Antibody Fv variants against a muconolactone isomerase domain-containing protein

The target was a muconolactone isomerase domain-containing protein, with this sequence: MQFLFAMRVKHDATPVTNEQRAMEVAYVKGKYAADTIRQVWTRADLPGACLLIEAADESAARATVEALPLMQAGKLEIQMFVPLLPYRGFGVAGQ

The starting Fv, its heavy (HC) and light (LC) chains each numbered sequentially, was: VH: QVQLQESGPGLVKPSQTLSLTCSFSGFSLANEAVIPGWIRQPSGKGLEWLAYIFALGLKPYNPSLKSRLTISKDTSKNQVSLKITSVTAADTAVYFCARVIRLIMDYWGQGTLVTVSS VL: DIQMTQSTSSLSASVGDRVTITCRASQRISNKLAWYQQKPGKAVKLLIYYASKLQSGVPSRFSGSGSGTDYTLTISSLQQEDFATYFCQQTVDFHTTFGQGTKLEIK

Predicted complex (target, then binder):
Amino acid sequence: MQFLFAMRVKHDATPVTNEQRAMEVAYVKGKYAADTIRQVWTRADLPGACLLIEAADESAARATVEALPLMQAGKLEIQMFVPLLPYRGFGVAGQ
Amino acid sequence: QVQLQESGPGLVKPSQTLSLTCSFSGFSLANEAVIPGWIRQPSGKGLEWLAYIFALGLKPYNPSLKSRLTISKDTSKNQVSLKITSVTAADTAVYFCARVIRLIMDYWGQGTLVTVSS
Amino acid sequence: DIQMTQSTSSLSASVGDRVTITCRASQRISNKLAWYQQKPGKAVKLLIYYASKLQSGVPSRFSGSGSGTDYTLTISSLQQEDFATYFCQQTVDFHTTFGQGTKLEIK
Repeated sequence: MQFLFAMRVKHDATPVTNEQRAMEVAYVKGKYAADTIRQVWTRADLPGACLLIEAADESAARATVEALPLMQAGKLEIQMFVPLLPYRGFGVAGQ
Repeated sequence: QVQLQESGPGLVKPSQTLSLTCSFSGFSLANEAVIPGWIRQPSGKGLEWLAYIFALGLKPYNPSLKSRLTISKDTSKNQVSLKITSVTAADTAVYFCARVIRLIMDYWGQGTLVTVSS
Repeated sequence: DIQMTQSTSSLSASVGDRVTITCRASQRISNKLAWYQQKPGKAVKLLIYYASKLQSGVPSRFSGSGSGTDYTLTISSLQQEDFATYFCQQTVDFHTTFGQGTKLEIK
């Protein structure tokens, strides 16, 4: 099952250190290689990211996001969380 | 019920390696959102953070001790270990493990005293 | 590193007293502060997180307040079991630091 997260940098966040950035990149690359993080986007409207998560349930999806190094460092917050189903219209024959 | 228990050698000679283990019960270390950490307290002194172990084995260390510290996790045993190499009398302390969520240590062990003495 | 200072190392009080313990950060920490209770031979207990949020299972006589660099832990009516050492912690970055502690002793 897939889950969409919109994340933003918290207004009171201190700057991200080089160590924190390197750990974030390594975590995201590891989860992307494992097909747990299916897509990541940098947001264009404000500092943050969007993530498409593959997980068995909501609890597992939230655990994946909570384990982000920048979440653990208190730099990010979840702005939006949406569980997703496949678009049913793609399965309609004779369109 | 969440419980943490440290296990250590009690006495270590200078220049040797200090090895500690923390056993967790009431939650699983396979949960990547909850990370283990190690803290120490020399007698009559303040608390000093040593290390975390994050998801995928990412390991922040206290910079002043980084070259001597190794943290590791065994999820099958629900245990975390810490090693400190080349110990001196300055490493004499009570050593605590903790469960850490967003840098807040919501559960601690009772602590284990390690004395570095000839 | 952010230094955390508890200017009072020891404080005497009686059961029923209102007690205030202070903690100062060397820079603004945006309420990313926790308070802990430590008794000899016992596991350290989390009392307060995010400066003012009470941890589950902690008696309501404990409260936290403050902002910027100055933070306080208040015990509204001291109980016998509250005689302990209290530490503050900044939770701003991975390199977390603690105050040196305030020992609350029976008068």

All structures and effects on binding described here were computed, and none was tested by experiment.

The first variant carried HC N31->L/I35->S in CDR-H1, where N31 had grazed target A63 and I35 had grazed target Q72. In the models, the pair appeared to compromise binding severely, so the starting Fv remained the working design. The variant could not be placed reliably on the target. Such light contacts did not explain the loss, although serine may have removed hydrophobic support from the loop.

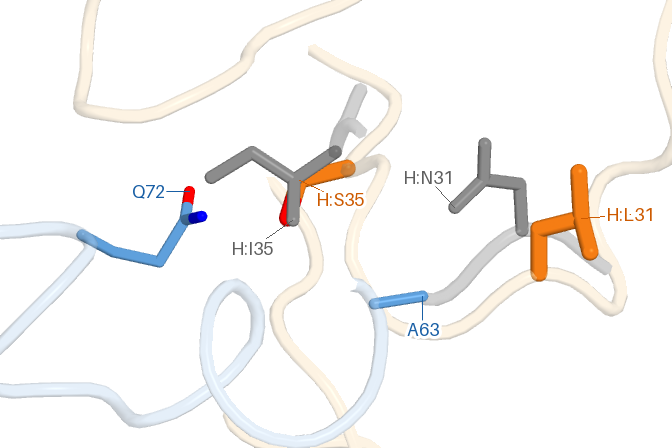
HC N31->L/I35->S near target A63 and Q72, with old side chains in gray, new ones in orange and target residues in blue. Each close-up shows one of several predicted models, with close polar atoms joined by dashes; some don't hold up in repeat predictions, and the text doesn't count them.

HC P60->V changed a CDR-H2 proline that lay against target M23. Predicted affinity went up, and the variant became the working design. Valine kept the M23 contact, while HC L58 picked up target A26 and LC S30 gained a hydrogen bond to the backbone of target D12. Releasing the proline's backbone constraint may have let the Fv settle more closely while preserving a nonpolar partner for the methionine.

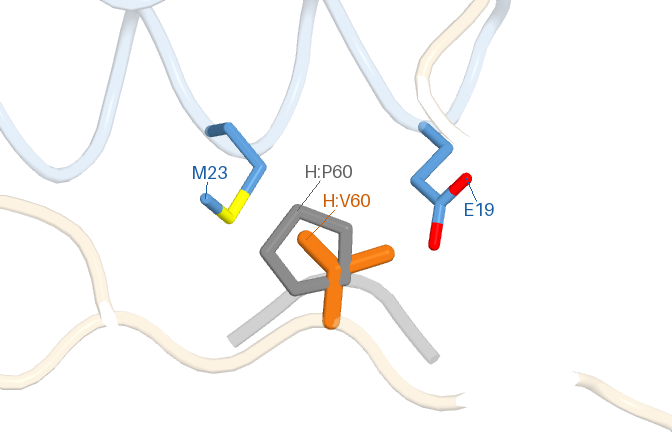
HC P60->V with target E19 and M23.

HC L56->F replaced a CDR-H2 leucine that rested on Y27, G30 and K31 of a target helix. Of the two, the working design was by far the better predicted binder. Phenylalanine held only G30, and LC F94 lost a contact with target E19. The absent side chain at G30 probably left a shallow hollow that fitted leucine better than a rigid ring.

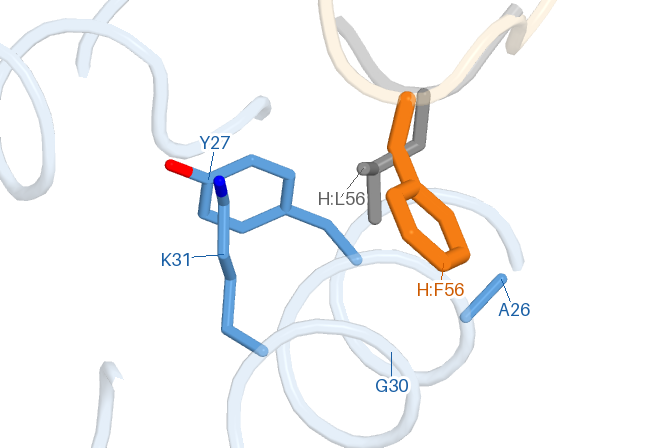
HC L56->F with target A26, Y27, G30 and K31.

HC L56->A/R102->K shortened that leucine and exchanged a CDR-H3 arginine. The arginine had formed a salt bridge with target E66 and met target Q72 through packing and a backbone hydrogen bond, while sitting near the like charge of target K10. The computed effect on binding was strongly unfavorable. Lysine preserved the E66 and Q72 interactions, but alanine only brushed target Y27, and LC F94 again lost target E19. Lost packing on the helix was a likely contributor, though the two changes were not separated.

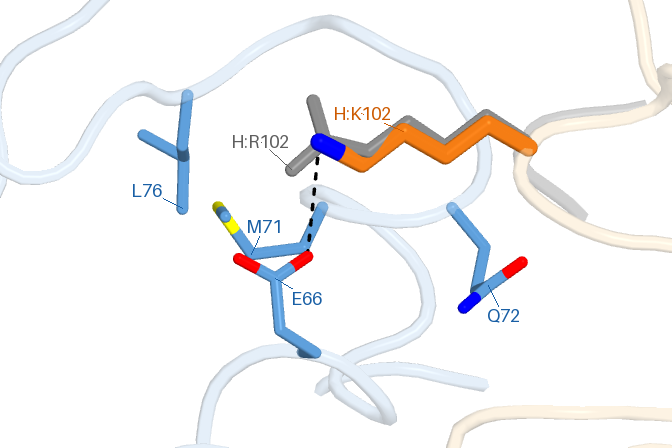
HC R102->K with target E66, M71, Q72 and L76.

HC R102->V, on its own, put a short branched side chain where arginine had engaged target E66 and Q72. Modeled binding appeared to suffer badly, and no dependable arrangement of the complex emerged. Valine presumably had neither the reach nor the polar tip to engage the glutamate.

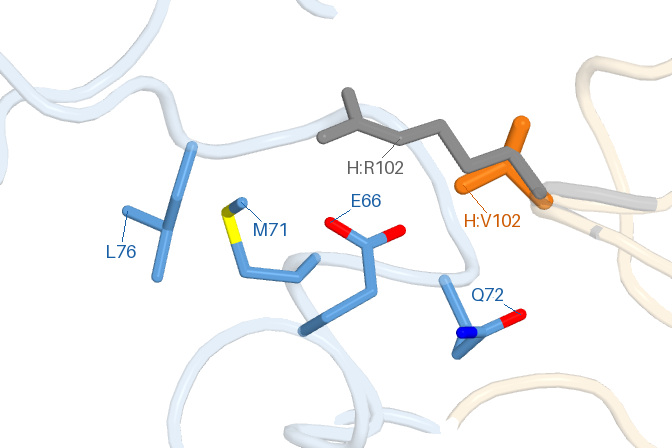
HC R102->V laid onto the earlier design's pose, with target E66, M71, Q72 and L76.

HC F54->Q/I101->K altered a CDR-H2 ring that sat against target M23 and Q72, and a CDR-H3 isoleucine at the fringe of target E66 and Q72. Predicted affinity fell steeply. Glutamine retained only M23, and the lysine stayed peripheral. LC K32 gained a salt bridge to target D12, but HC R102 lost its packing on Q72, LC S30 its hydrogen bond to D12, and LC F94 its contact with target E19. Removing the ring may have loosened the site around Q72, though the added charge could also have mattered.

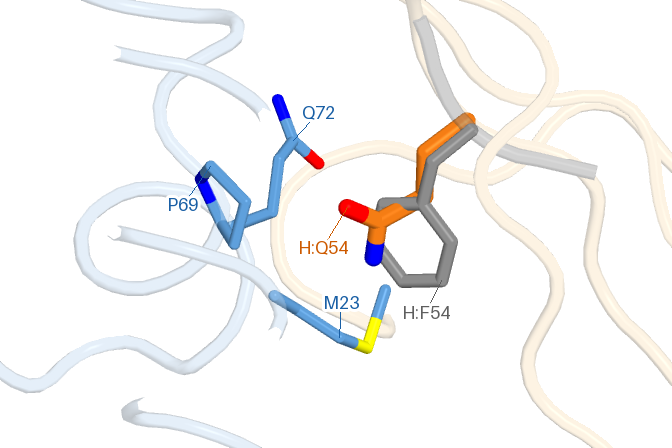
HC F54->Q with target M23, P69 and Q72.

HC L58->G/V60->F redistributed bulk in CDR-H2, where L58 had covered target M23, A26 and Y27 and V60 had touched M23. Between this variant and the working design, the prediction heavily favored the working design. The variant had no trustworthy binding geometry. Glycine could have uncovered the hydrophobic helix face, phenylalanine could have crowded it, or both.

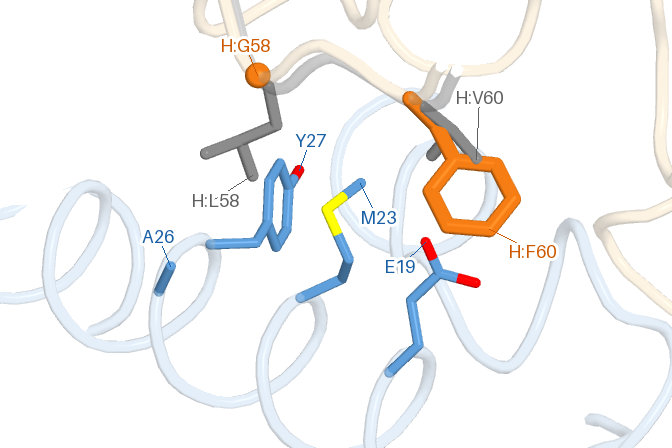
HC L58->G/V60->F superposed on the earlier design's pose, with target E19, M23, A26 and Y27.

HC L56->Q/R102->S placed neutral polar residues where leucine had met target Y27, G30 and K31 and arginine had paired with target E66. The predicted effect was highly unfavorable, and the modeling did not settle on a convincing complex. Two separate anchors were probably weakened at once, with glutamine too polar for the helix patch and serine too short for E66.

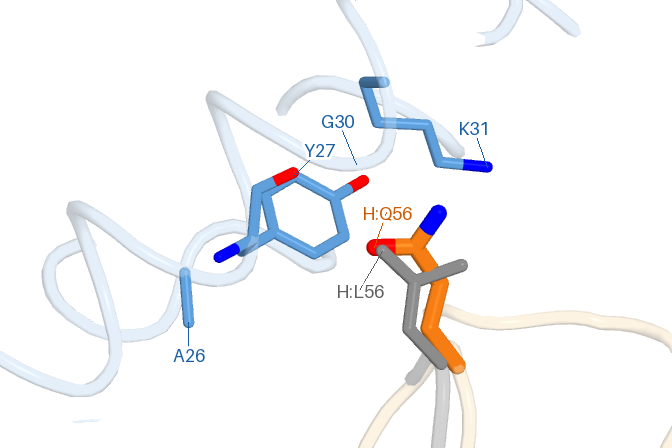
HC L56->Q with target A26, Y27, G30 and K31.

HC F54->T/LC V92->L exchanged the ring lying on target M23 and Q72 and enlarged a CDR-L3 valine that touched target T14. In the calculations, binding appeared to be greatly impaired. The Fv's position was too uncertain to read contacts from. The result fitted a need for a large nonpolar residue at HC 54, but the LC change could have shared the blame.

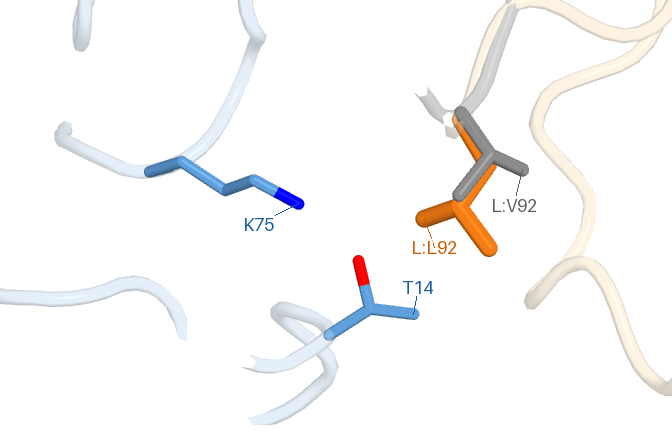
LC V92->L overlaid on the earlier design's pose, with target T14 and K75.

HC V34->I/G57->D changed one residue each in CDR-H1 and CDR-H2, neither in persistent contact with the target. Predicted affinity rose, and both changes joined HC V60 in the working design. The new residues made no consistent target contact either, so the contacts offered no explanation. An indirect effect on loop shape, from either change, was possible.

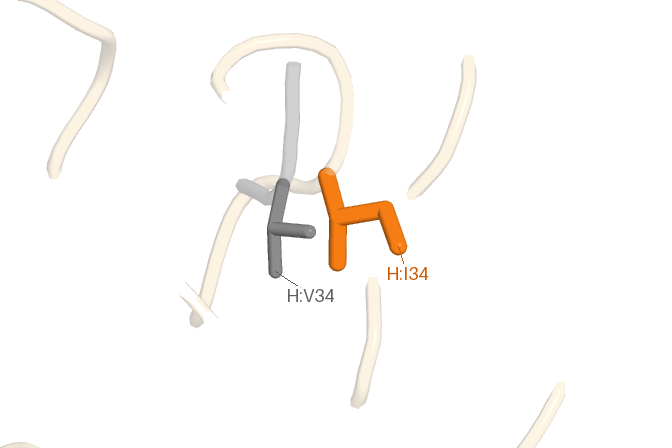
HC V34->I, with no target residue near enough to be drawn.

LC K32->L removed a CDR-L1 lysine that hydrogen-bonded to the backbone of target G74 but lay near the positive charge of target K10. Neither the variant nor the working design was clearly the better predicted binder, and the change was not kept. Leucine only skimmed target A73. Relief from repulsion may have roughly offset the lost hydrogen bond.

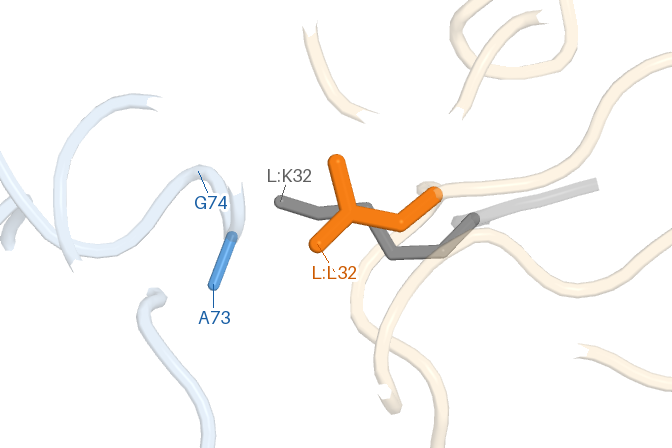
LC K32->L with target A73 and G74.

HC L56->A, now alone, trimmed the leucine that spanned target Y27, G30 and K31. Its computed effect on binding was unfavorable. Alanine scarcely reached Y27, and HC L58 lost target A26, suggesting that leucine both filled the hollow and helped seat the loop. The penalty was milder than when this change accompanied HC R102->K, which hinted at a cost for the lysine, although the working design had changed in between.

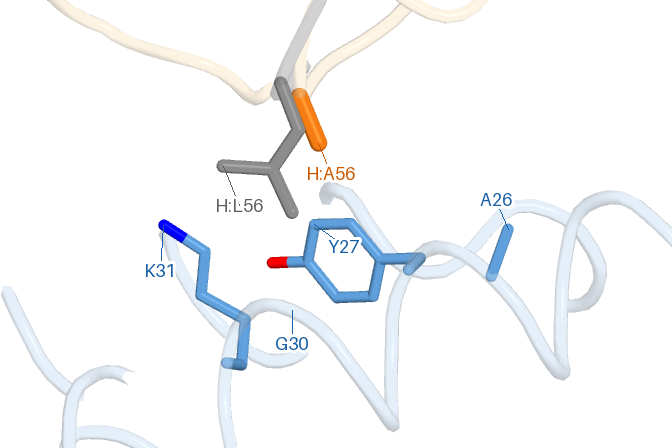
HC L56->A with target A26, Y27, G30 and K31.

HC R102->Y/LC D93->H replaced the arginine at target E66 and Q72, together with a CDR-L3 aspartate near the similarly charged target E19. Modeled binding appeared to weaken. Tyrosine hydrogen-bonded to E66, lay against target M71 and Q72 and kept the backbone hydrogen bond to Q72, while histidine made glancing contact with target Q20. A neutral hydrogen bond may have been an incomplete substitute for the salt bridge, but the histidine's share was unknown.

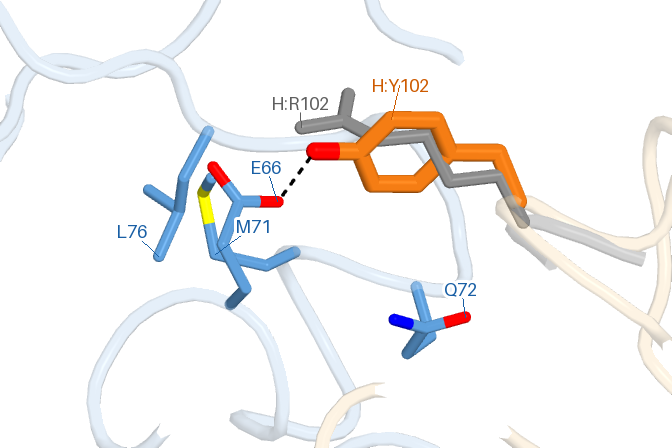
HC R102->Y with target E66, M71, Q72 and L76.

HC E32->G/L56->G removed the CDR-H1 side chain that formed a salt bridge with target K31, along with the leucine on target Y27, G30 and K31. Predicted affinity went down. HC G32 just reached target A67, and HC G56 had no lasting contact. Packing also disappeared between HC I35 and target Q72, HC L58 and target A26, and LC V92 and target T14. The likely cause was a looser hold around K31, perhaps compounded by more flexible loops.

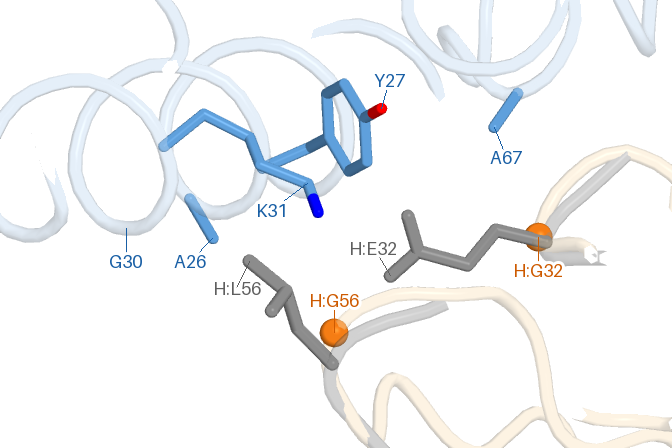
HC E32->G/L56->G with target A26, Y27, G30, K31 and A67.

LC K32->Q/D93->N substituted neutral amides for the lysine near target K10, which also bonded to the target G74 backbone, and the aspartate near target E19. Of the two, the variant was the better predicted binder, and it became the working design. LC Q32 hydrogen-bonded to the backbone of target A73, LC N93 lightly touched target Q20, and LC V92 gained a backbone hydrogen bond to Q20. Easing two repulsions while retaining hydrogen bonding was a plausible reason, consistent with the lack of gain from leucine at LC 32, but neither change was tested alone.

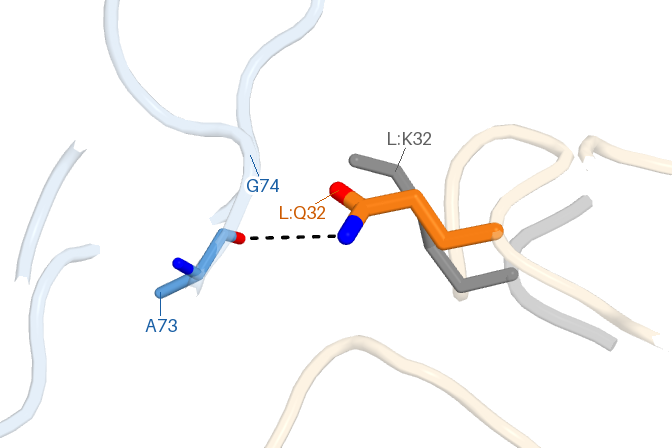
LC K32->Q with target A73 and G74.

The best design overall combined HC V34->I/G57->D/P60->V with LC K32->Q/D93->N. Its interface was modeled with confidence, and it was predicted to bind far better than the starting Fv.

Its sequence was: VH: QVQLQESGPGLVKPSQTLSLTCSFSGFSLANEAIIPGWIRQPSGKGLEWLAYIFALDLKVYNPSLKSRLTISKDTSKNQVSLKITSVTAADTAVYFCARVIRLIMDYWGQGTLVTVSS VL: DIQMTQSTSSLSASVGDRVTITCRASQRISNQLAWYQQKPGKAVKLLIYYASKLQSGVPSRFSGSGSGTDYTLTISSLQQEDFATYFCQQTVNFHTTFGQGTKLEIK

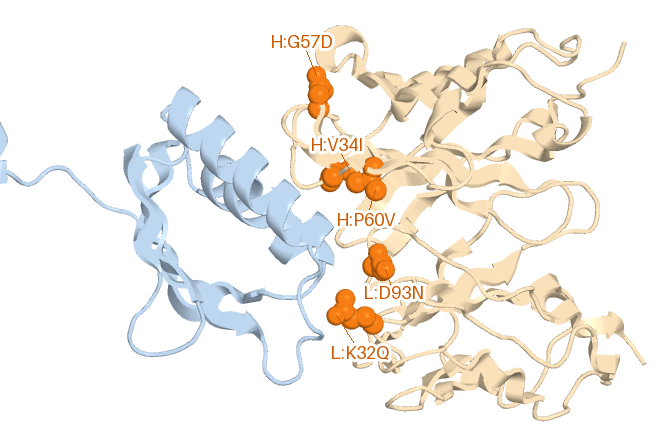
The whole final complex, with the target in pale blue, the Fv in pale orange and side chains that differ from the start as orange spheres.

Taken together, the predictions favored a closely fitted hydrophobic CDR-H2 against the target helix bearing M23, A26, Y27 and G30. That meant leucine at HC 56, where both phenylalanine and alanine did worse, and valine over proline at HC 60. The ring of HC F54 and the bulk of HC L58 also looked worth keeping, though they were changed only in pairs. HC A33, HC A55 and LC F94 supplied further packing but were never varied.

Around that core, the predictions favored complementary charges, with HC R102 reaching target E66 and, on less direct evidence, HC E32 meeting target K31. On the LC side they preferred neutral polar residues at 32 and 93 to like charges facing target K10 and E19. HC I34 and D57 were favored as a pair without steady target contact. The things to avoid were stripping or overfilling the hydrophobic patch, placing a short side chain at HC 102, and setting like charges opposite each other where no compensating salt bridge was formed.